Q: The target is the Hpt domain protein from Aeoliella, with this sequence: MSPQSVPATLRRSELGKLVDLFVSELPLRLSVIEQLVSANDRESLCRAAHQLKSSAGSYGFGDLCLYAGRVEALCRSSQTSQELLLEAVDELLDQAHRVAA

The starting minibinder is: SIEEIIFIRKAERLIEQIEEALETLKEEGMEEDAKRFAEELKSVLKGAKARGSNADSRSLTIFQLRRVVKKIKYALEEHRANQ

Structure prediction before any mutation:
């Protein structure tokens, strides 16, 4: 069924199912992010933060999108101290908890 | 150094908070959660010892201890909301 032929109400129902799936997978994604920052694997952390930013933005979790975007940006800068990166990840994890709660 | 002293005091306060929170979990019947978080604390401390004490290692240890505190807090909040 193409998106152009689906009534807005039906698309909202299907979007609700995708949002539920995103929320249910979020704890695993956050566990991976925590492991990556702990290992100081900035390349993998950047990719994970980017994917979370994109998904959160698509499903309307604007604050989560912003916090994930900040982690992504900090990972890309060679000037970012580990302390600053750890603080940004801590804030992201707390923001994500508010979504999953 | 002064930085090391500050780290030790901060880490000790976080460990104390974790141990108190673990007792709260047990008192509320959440023994399996308490066991899991106690193992996480042990893992954090083992890793901190293995890495030694430089600025990056200290920052990581504080982060990891704070995550344990917050995870216990969240588990308690969810448990109480379901009472």

A: All structures and outcomes here come from comparing computer predictions, and none is measured.

Q: Say we engineer p.Arg66Asn/p.Arg67Ile into the binder. Gain, loss, or no real change in binding?

A: A large predicted loss. In the baseline, both arginines sit on the binder's third helix and form salt bridges with target Asp90, while Arg67 also pairs with Asp94 and rests against Glu34 and Leu93. The variant has no reliable placement on the target. Removing so much positive charge beside an acidic patch may be the cause.

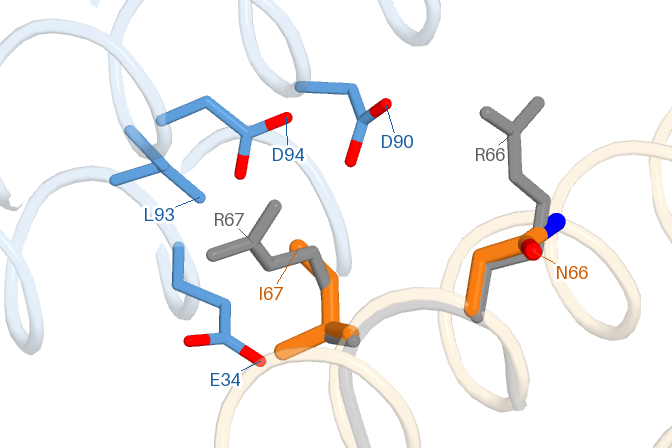
Binder p.Arg66Asn/p.Arg67Ile is overlaid on the baseline pose near target Glu34, Asp90, Leu93 and Asp94, with old side chains gray, new ones orange and target residues blue. The close-ups each come from a single predicted structure, whose polar contacts are dashed; the text goes by what most predictions agree on, which may be fewer bonds.

Q: How would you characterise the impact of p.Lys71Phe/p.Tyr74Glu on the bound state?

A: It is predicted to be strongly destabilised, leaving the binding position uncertain. Binder Lys71 normally pairs with target Glu34, and Tyr74 hydrogen-bonds to target Asp94 while lying against His97. Phenylalanine cannot make a salt bridge, and glutamate may be repelled by Asp94.

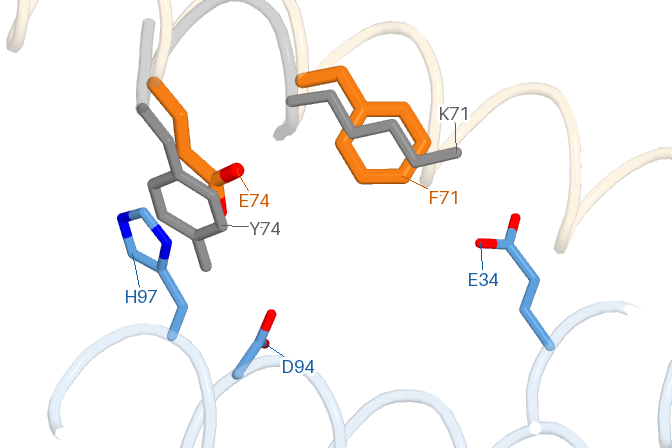
Binder p.Lys71Phe/p.Tyr74Glu is shown with target Glu34, Asp94 and His97.

Q: Suppose p.Asp56Glu/p.Glu78Met are introduced. What happens to binding?

A: Probably little change at all. Binder Asp56 leans on target Gln82, and the longer glutamate keeps that contact and adds a backbone hydrogen bond, with no evident benefit. Binder position 78 has no lasting contact with either side chain. The starting design remains the baseline.

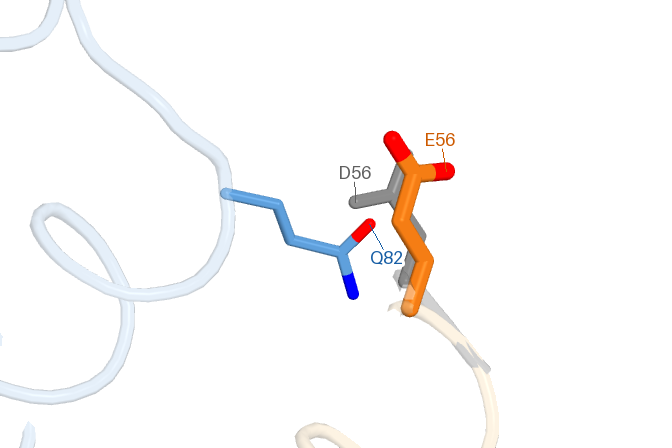
Binder p.Asp56Glu is shown beside target Gln82.

Q: If p.Leu60Phe/p.Arg66Phe/p.Tyr74Asn go into the binder, is the complex more or less stable?

A: Far less stable in the prediction, which finds no convincing arrangement. Binder Leu60 fits against target Ser38 and Leu86, where a ring may be too bulky. Phe66 gives up the salt bridge to target Asp90, and Asn74 may be too short to reach Asp94 and His97 as tyrosine does.

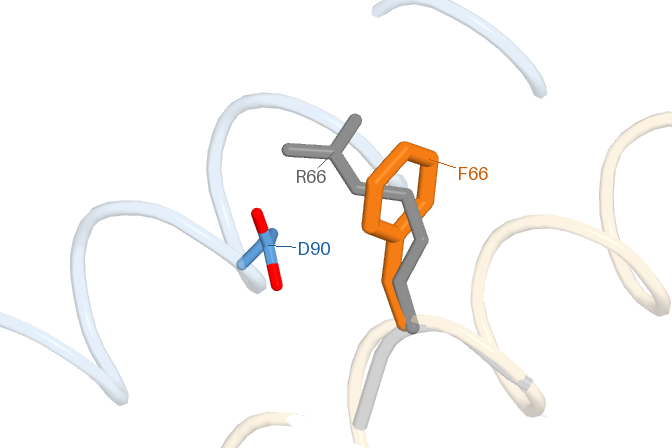
Binder p.Arg66Phe is overlaid on the baseline pose beside target Asp90.

Q: Say we make p.Leu60His/p.Arg67Ile/p.Lys70Asp. Gain, loss, or neither?

A: A heavy predicted loss, with no dependable pose. Binder Lys70 bridges target Asp90 and Asp94, so aspartate there would replace attraction with repulsion. Isoleucine also removes binder Arg67's polar contacts with those acids, and His60 brings a polar ring toward target Leu86.

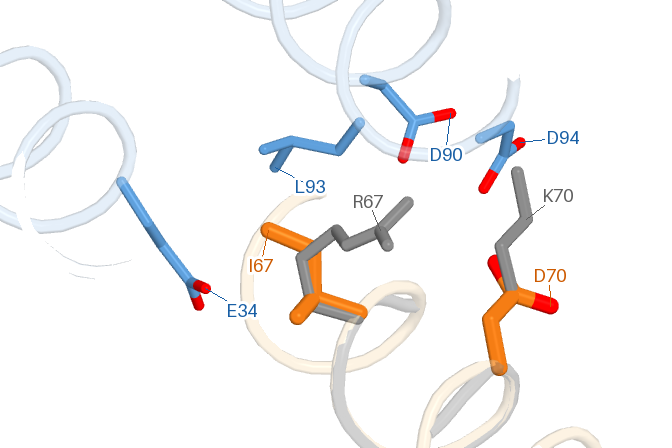
Binder p.Arg67Ile/p.Lys70Asp is overlaid on the baseline pose near target Glu34, Asp90, Leu93 and Asp94.

Q: What is the impact of p.Lys70Met/p.Lys71Met/p.Glu78Lys on the bound state?

A: Severe destabilisation is predicted, and the binder's placement becomes unclear. Methionine resembles lysine in length but has no charge, so binder position 70 cannot form salt bridges with target Asp90 and Asp94, nor position 71 with Glu34. A new lysine at 78, previously outside the interface, does not make up for them, suggesting that where a charge sits matters.

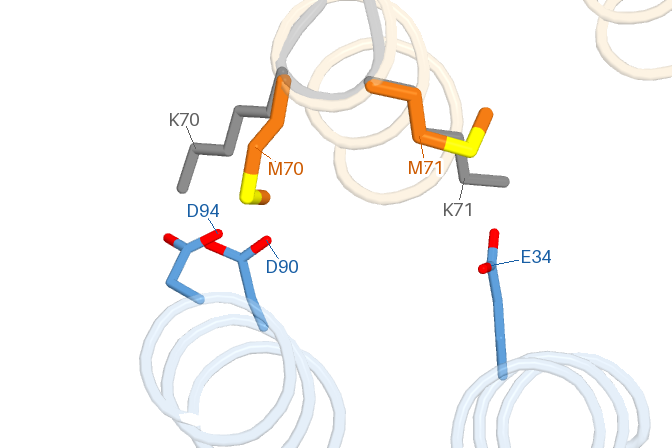
Binder p.Lys70Met/p.Lys71Met is overlaid on the baseline pose near target Glu34, Asp90 and Asp94.

Q: Suppose the binder carries p.Leu60Tyr/p.Lys70Arg. What happens?

A: Binding would probably weaken greatly, and no trustworthy pose emerges. Arginine preserves the charge that binder Lys70 offers target Asp90 and Asp94, which casts suspicion on the bulky tyrosine beside Ser38 and Leu86. Arginine's broader tip could also fit poorly, however, and this step cannot separate the two.

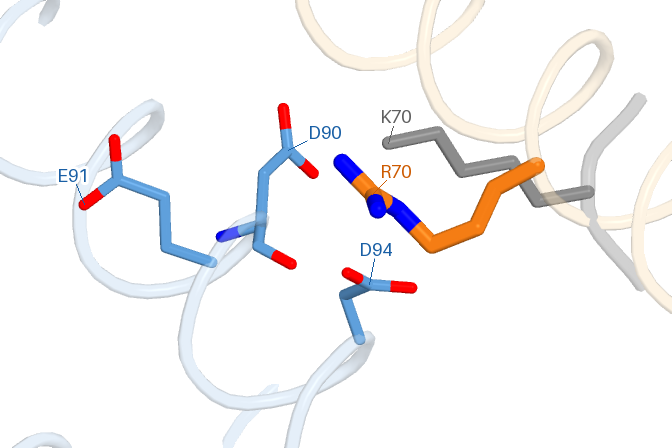
Binder p.Lys70Arg is shown with target Asp90, Glu91 and Asp94.

Q: With p.Leu60Met/p.Phe63Ile/p.Glu77His, is the complex more or less stable?

A: Much less stable, by prediction, with no clear docking position. Binder Phe63 lies centrally against target Glu34, Val37, Leu86, Val89 and Asp90, and the smaller, branched isoleucine probably cannot cover that surface. Met60 reshapes the neighbouring contact with target Leu86, while binder Glu77 only grazes His97 to begin with.

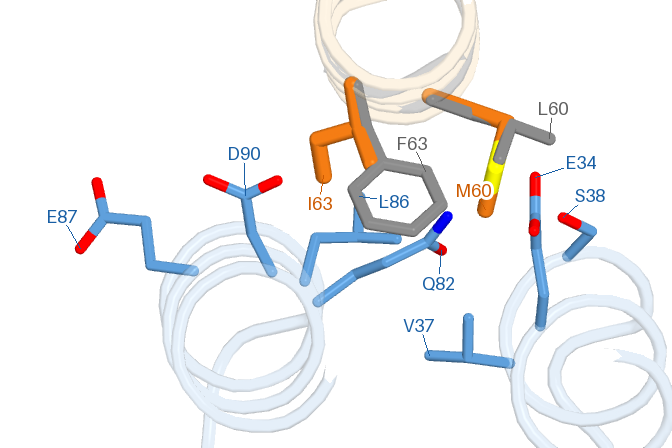
Binder p.Leu60Met/p.Phe63Ile is overlaid on the baseline pose near target Glu34, Val37, Ser38, Gln82, Leu86, Glu87 and Asp90.

Q: Say we engineer p.Leu60Val/p.Phe63Met/p.Arg67His. Gain or loss?

A: A large predicted loss, without a credible pose. Binder positions 60 and 63 stay hydrophobic, but valine has less reach toward target Leu86, and methionine lacks the flat ring that meets Val37 and Val89. Histidine may also miss the acids that binder Arg67 reaches. Hydrophobicity alone seems insufficient.

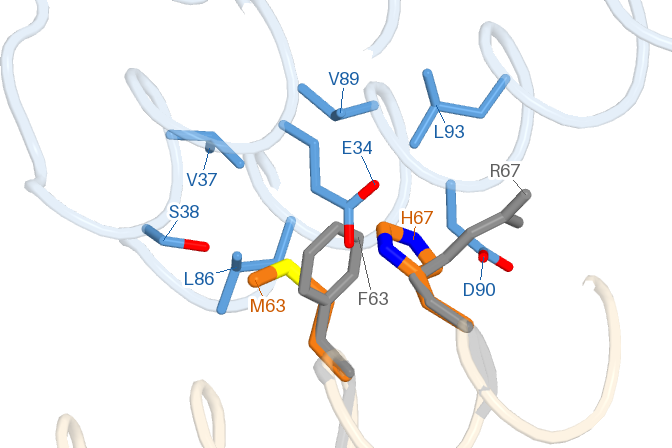
Binder p.Phe63Met/p.Arg67His is overlaid on the baseline pose near target Glu34, Val37, Ser38, Leu86, Val89, Asp90 and Leu93.

Q: How does p.Lys70Leu/p.Lys71Arg/p.Tyr74Phe affect the bound state?

A: It is predicted to be sharply destabilised, and the pose is unresolved. Binder Arg71 could still pair with target Glu34, but Leu70 cannot form the salt bridges to Asp90 and Asp94, and Phe74 lacks the hydroxyl that bonds to Asp94. Leaving these acids with fewer polar partners is a plausible cost.

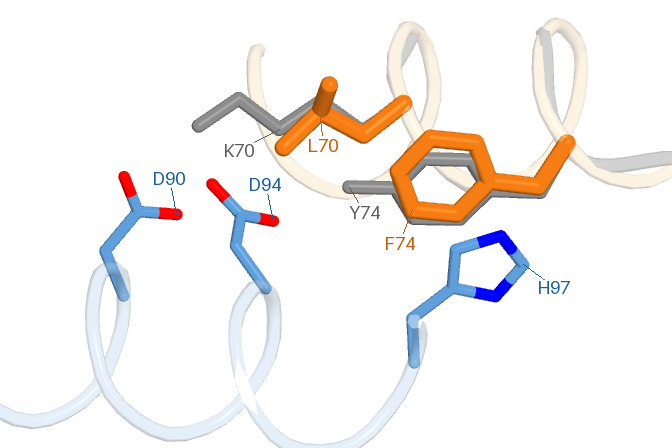
Binder p.Lys70Leu/p.Tyr74Phe is overlaid on the baseline pose near target Asp90, Asp94 and His97.

Q: Suppose we introduce p.Glu40Gln/p.Phe63Leu/p.Lys71Arg. What happens to binding?

A: It would likely weaken a great deal, as the model cannot place the binder with any assurance. Glu40, on the binder's second helix, lies near the equally negative target Glu34, so glutamine should ease repulsion, and Arg71 keeps a positive charge for that same acid. Losing the binder's Phe63 ring is the likeliest explanation, though it is not isolated.

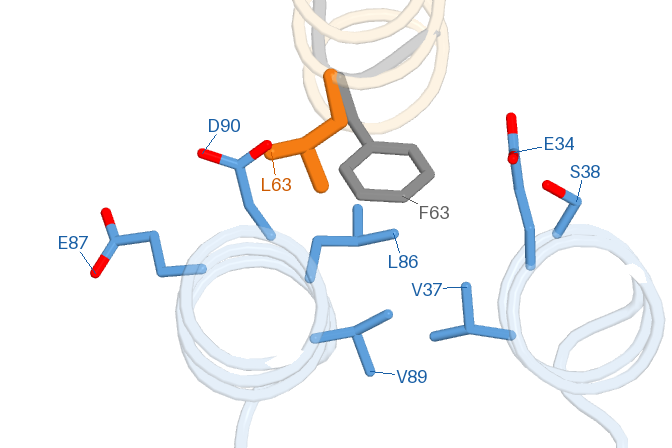
Binder p.Phe63Leu is overlaid on the baseline pose near target Glu34, Val37, Ser38, Leu86, Glu87, Val89 and Asp90.

Q: If p.Ser59Ala/p.Arg66Tyr go in, is the complex more or less stable?

A: The prediction is far less stable, with no settled binding mode. Binder Ser59 rests against target Glu83, and alanine removes only its hydroxyl. Tyrosine forfeits binder Arg66's salt bridge to target Asp90, which seems the greater sacrifice and fits the earlier losses involving Asn66 and Phe66.

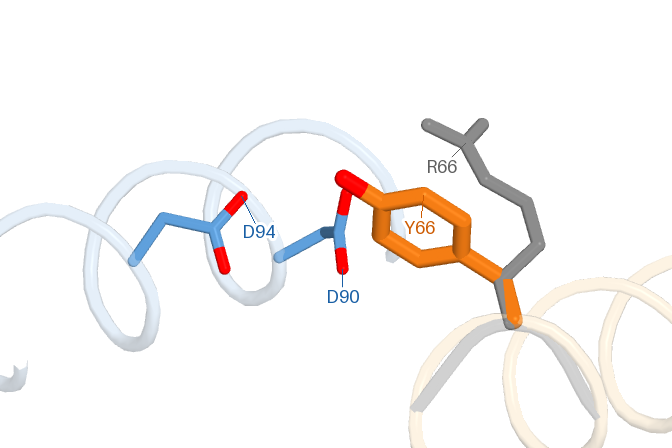
Binder p.Arg66Tyr is overlaid on the baseline pose near target Asp90 and Asp94.

Q: Say we build in p.Glu40Asp/p.Leu60His/p.Arg67Ala. Gain, loss, or no real change?

A: A steep predicted loss, and the pose is again unreliable. Binder Asp40 retains the negative charge near target Glu34, and His60 makes the contact with Leu86 more polar. Ala67 has neither the length to lie along target Glu34 nor a polar tip for Asp90, so several causes are possible.

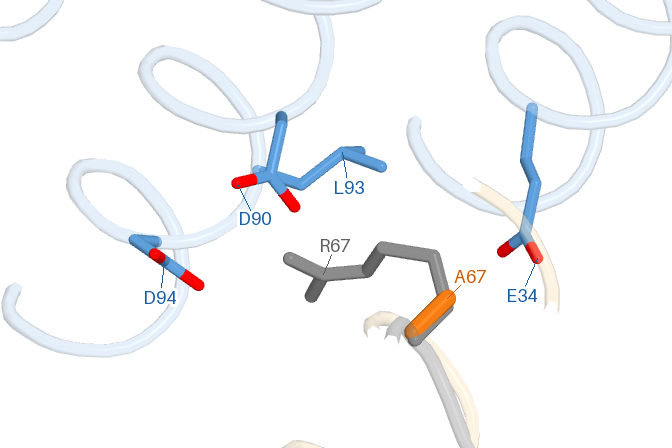
Binder p.Arg67Ala is overlaid on the baseline pose near target Glu34, Asp90, Leu93 and Asp94.

Q: How would you characterise the impact of p.Ile5Glu/p.Arg67Gln?

A: The bound state is predicted to be stabilised, and this becomes the baseline. Binder Gln67 still lies against target Glu34 and hydrogen-bonds to Asp90, though arginine's salt bridges and its contact with Leu93 are gone. Binder Lys70 gains a hydrogen bond to the backbone of Asp90. Position 67 therefore need not be charged, and a flexible polar side chain may suffice. Position 5, on the binder's first helix, makes no steady contact before or after, but could contribute indirectly.

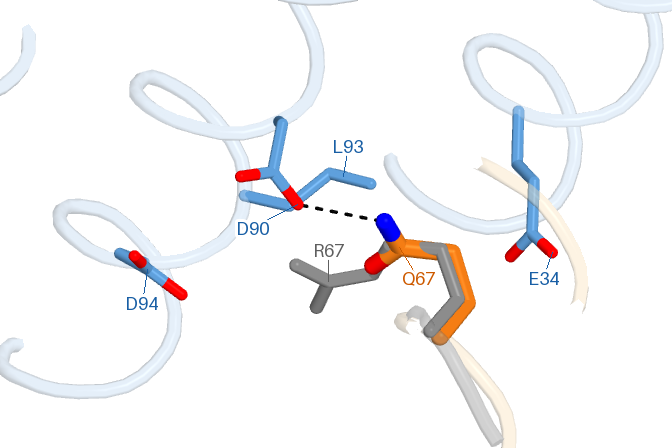
Binder p.Arg67Gln is shown with target Glu34, Asp90, Leu93 and Asp94.

Q: Suppose p.Phe7Ser/p.Ile62Leu/p.Tyr74Arg are added to that baseline. What happens to binding?

A: It would likely improve, and all three changes are carried forward. Binder Arg74 keeps tyrosine's contact with target His97 and hydrogen-bonds to it instead of to Asp94. A long, positive side chain plausibly suits this edge of the acidic patch. Binder Lys70 loses its new backbone bond, so the gain does not depend on that. Binder positions 7 and 62 stay clear of the target, and their share is unknown.

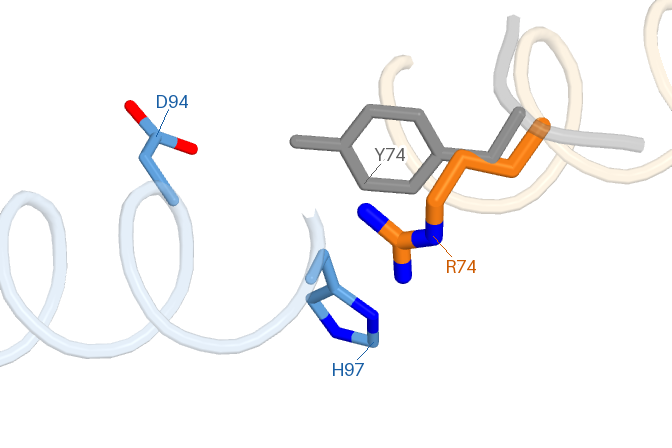
Binder p.Tyr74Arg is shown with target Asp94 and His97.

Q: If p.Gln64Leu/p.Lys70Arg/p.Arg74Glu go in, is the complex more or less stable?

A: It is predicted to be much less stable. Binder Leu64 loses glutamine's hydrogen bond to target Ser38 and only brushes Ser38 and Glu34. Glu74 still bonds to and rests on target His97, but brings negative charge toward Asp94. Either could explain the drop, since the other shifts look favourable: binder Arg70 keeps its salt bridges and adds contacts with target Leu93 and the Asp90 backbone, binder Glu77 bonds to His97, and binder Glu40 no longer crowds Glu34.

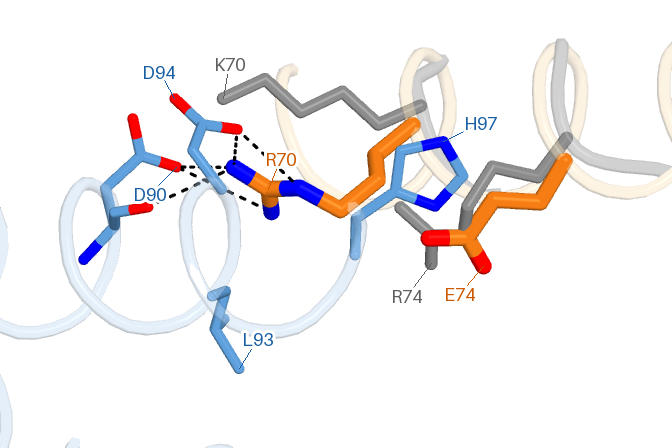
Binder p.Lys70Arg/p.Arg74Glu is shown with target Asp90, Leu93, Asp94 and His97.

Q: Say we engineer p.Ser59Thr/p.Phe63Tyr/p.Lys71Tyr. Gain or loss?

A: A large predicted loss. Binder Tyr63 keeps only target Leu86 and Asp90, losing Glu34, Val37, Val89 and Leu93, perhaps because its hydroxyl suits the hydrophobic site poorly. Tyr71 trades the salt bridge to target Glu34 for glancing contacts. Binder Gln67 also leaves Glu34, and Arg74 swaps its His97 hydrogen bond for a salt bridge to Asp94. Firmer contact between binder Thr59 and target Glu83, and relief of the repulsion at binder Glu40, do not compensate.

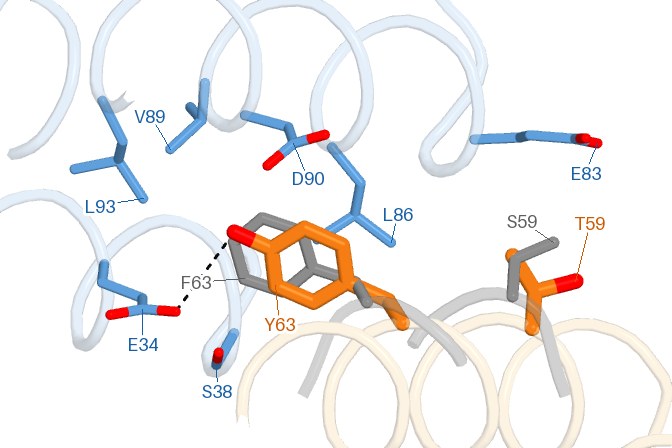
Binder p.Ser59Thr/p.Phe63Tyr is shown with target Glu34, Ser38, Glu83, Leu86, Val89, Asp90 and Leu93.

Q: What does p.Glu40Met/p.Ser59Glu/p.Lys71His do to the bound state?

A: It is predicted to be greatly destabilised, with no well-defined pose. Binder Met40 removes a like charge near target Glu34, but Glu59 introduces one near Glu83, which serine only skims. The shorter, mostly neutral His71 is also unlikely to sustain lysine's salt bridge to target Glu34.

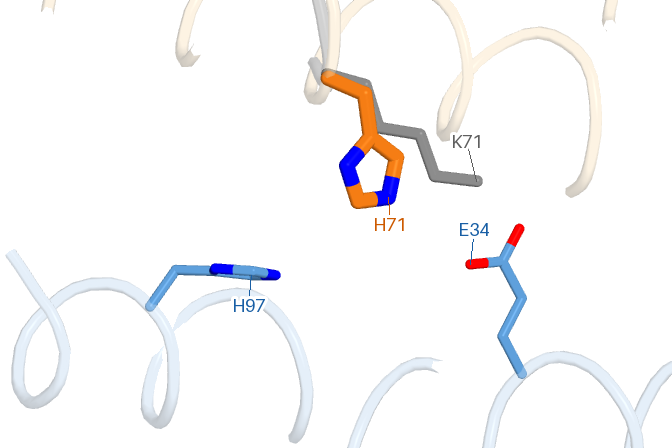
Binder p.Lys71His is overlaid on the baseline pose near target Glu34 and His97.

Q: Suppose p.Lys26Leu/p.Ala48Ser/p.Arg74Tyr are introduced. What happens to binding?

A: It would probably weaken, so the baseline stays. The restored binder Tyr74 rests on target His97 but lacks arginine's hydrogen bond to it, and does not regain its original bond to Asp94. This supports arginine at 74, although positions 26 and 48, on the binder's first and second helices and without steady target contact, could act through the fold.

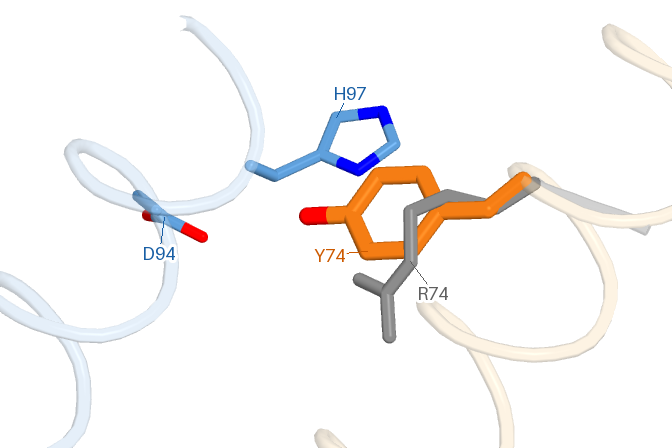
Binder p.Arg74Tyr is shown with target Asp94 and His97.

Q: Which design is best overall?

A: The one carrying p.Ile5Glu/p.Phe7Ser/p.Ile62Leu/p.Arg67Gln/p.Tyr74Arg, which is predicted to bind far better than the start, with a confidently modelled interface. Its sequence is: SIEEEISIRKAERLIEQIEEALETLKEEGMEEDAKRFAEELKSVLKGAKARGSNADSRSLTLFQLRQVVKKIKRALEEHRANQ

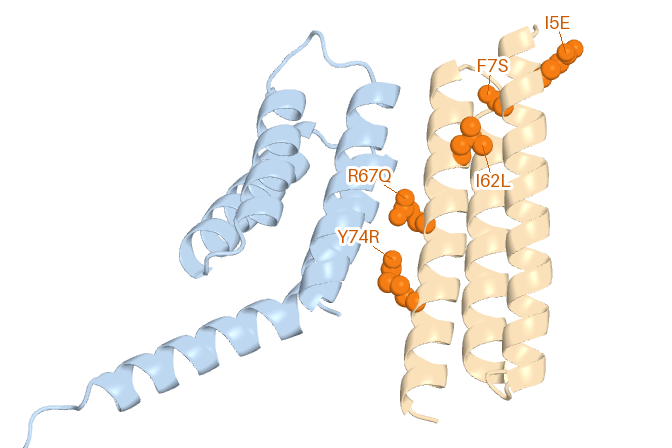
The whole final complex is shown with the target pale blue, the binder pale orange and side chains that differ from the start as orange spheres.

Q: What does this target want from a binder?

A: The predictions favour one helix presenting a hydrophobic centre with polar and positive side chains alongside. Binder Phe63 covers target Val37, Leu86, Val89 and Leu93, and binder Leu60 meets Ser38 and Leu86. Positive charges at binder Arg66, Lys70 and Lys71 pair with target Asp90, Asp94 and Glu34. Hydrogen bonds run from binder Gln64 to target Ser38, Gln67 to Asp90 and Arg74 to His97, while binder position 56 appears to accept either acidic side chain against Gln82.

The predictions disfavour reshaping binder Leu60 or Phe63, even conservatively, removing the charges at 66, 70 or 71, and adding acids opposite the target's own. Relieving the repulsion at binder Glu40 never rescues a variant. Because every step combines changes, these preferences are inferred from recurring patterns rather than established one residue at a time.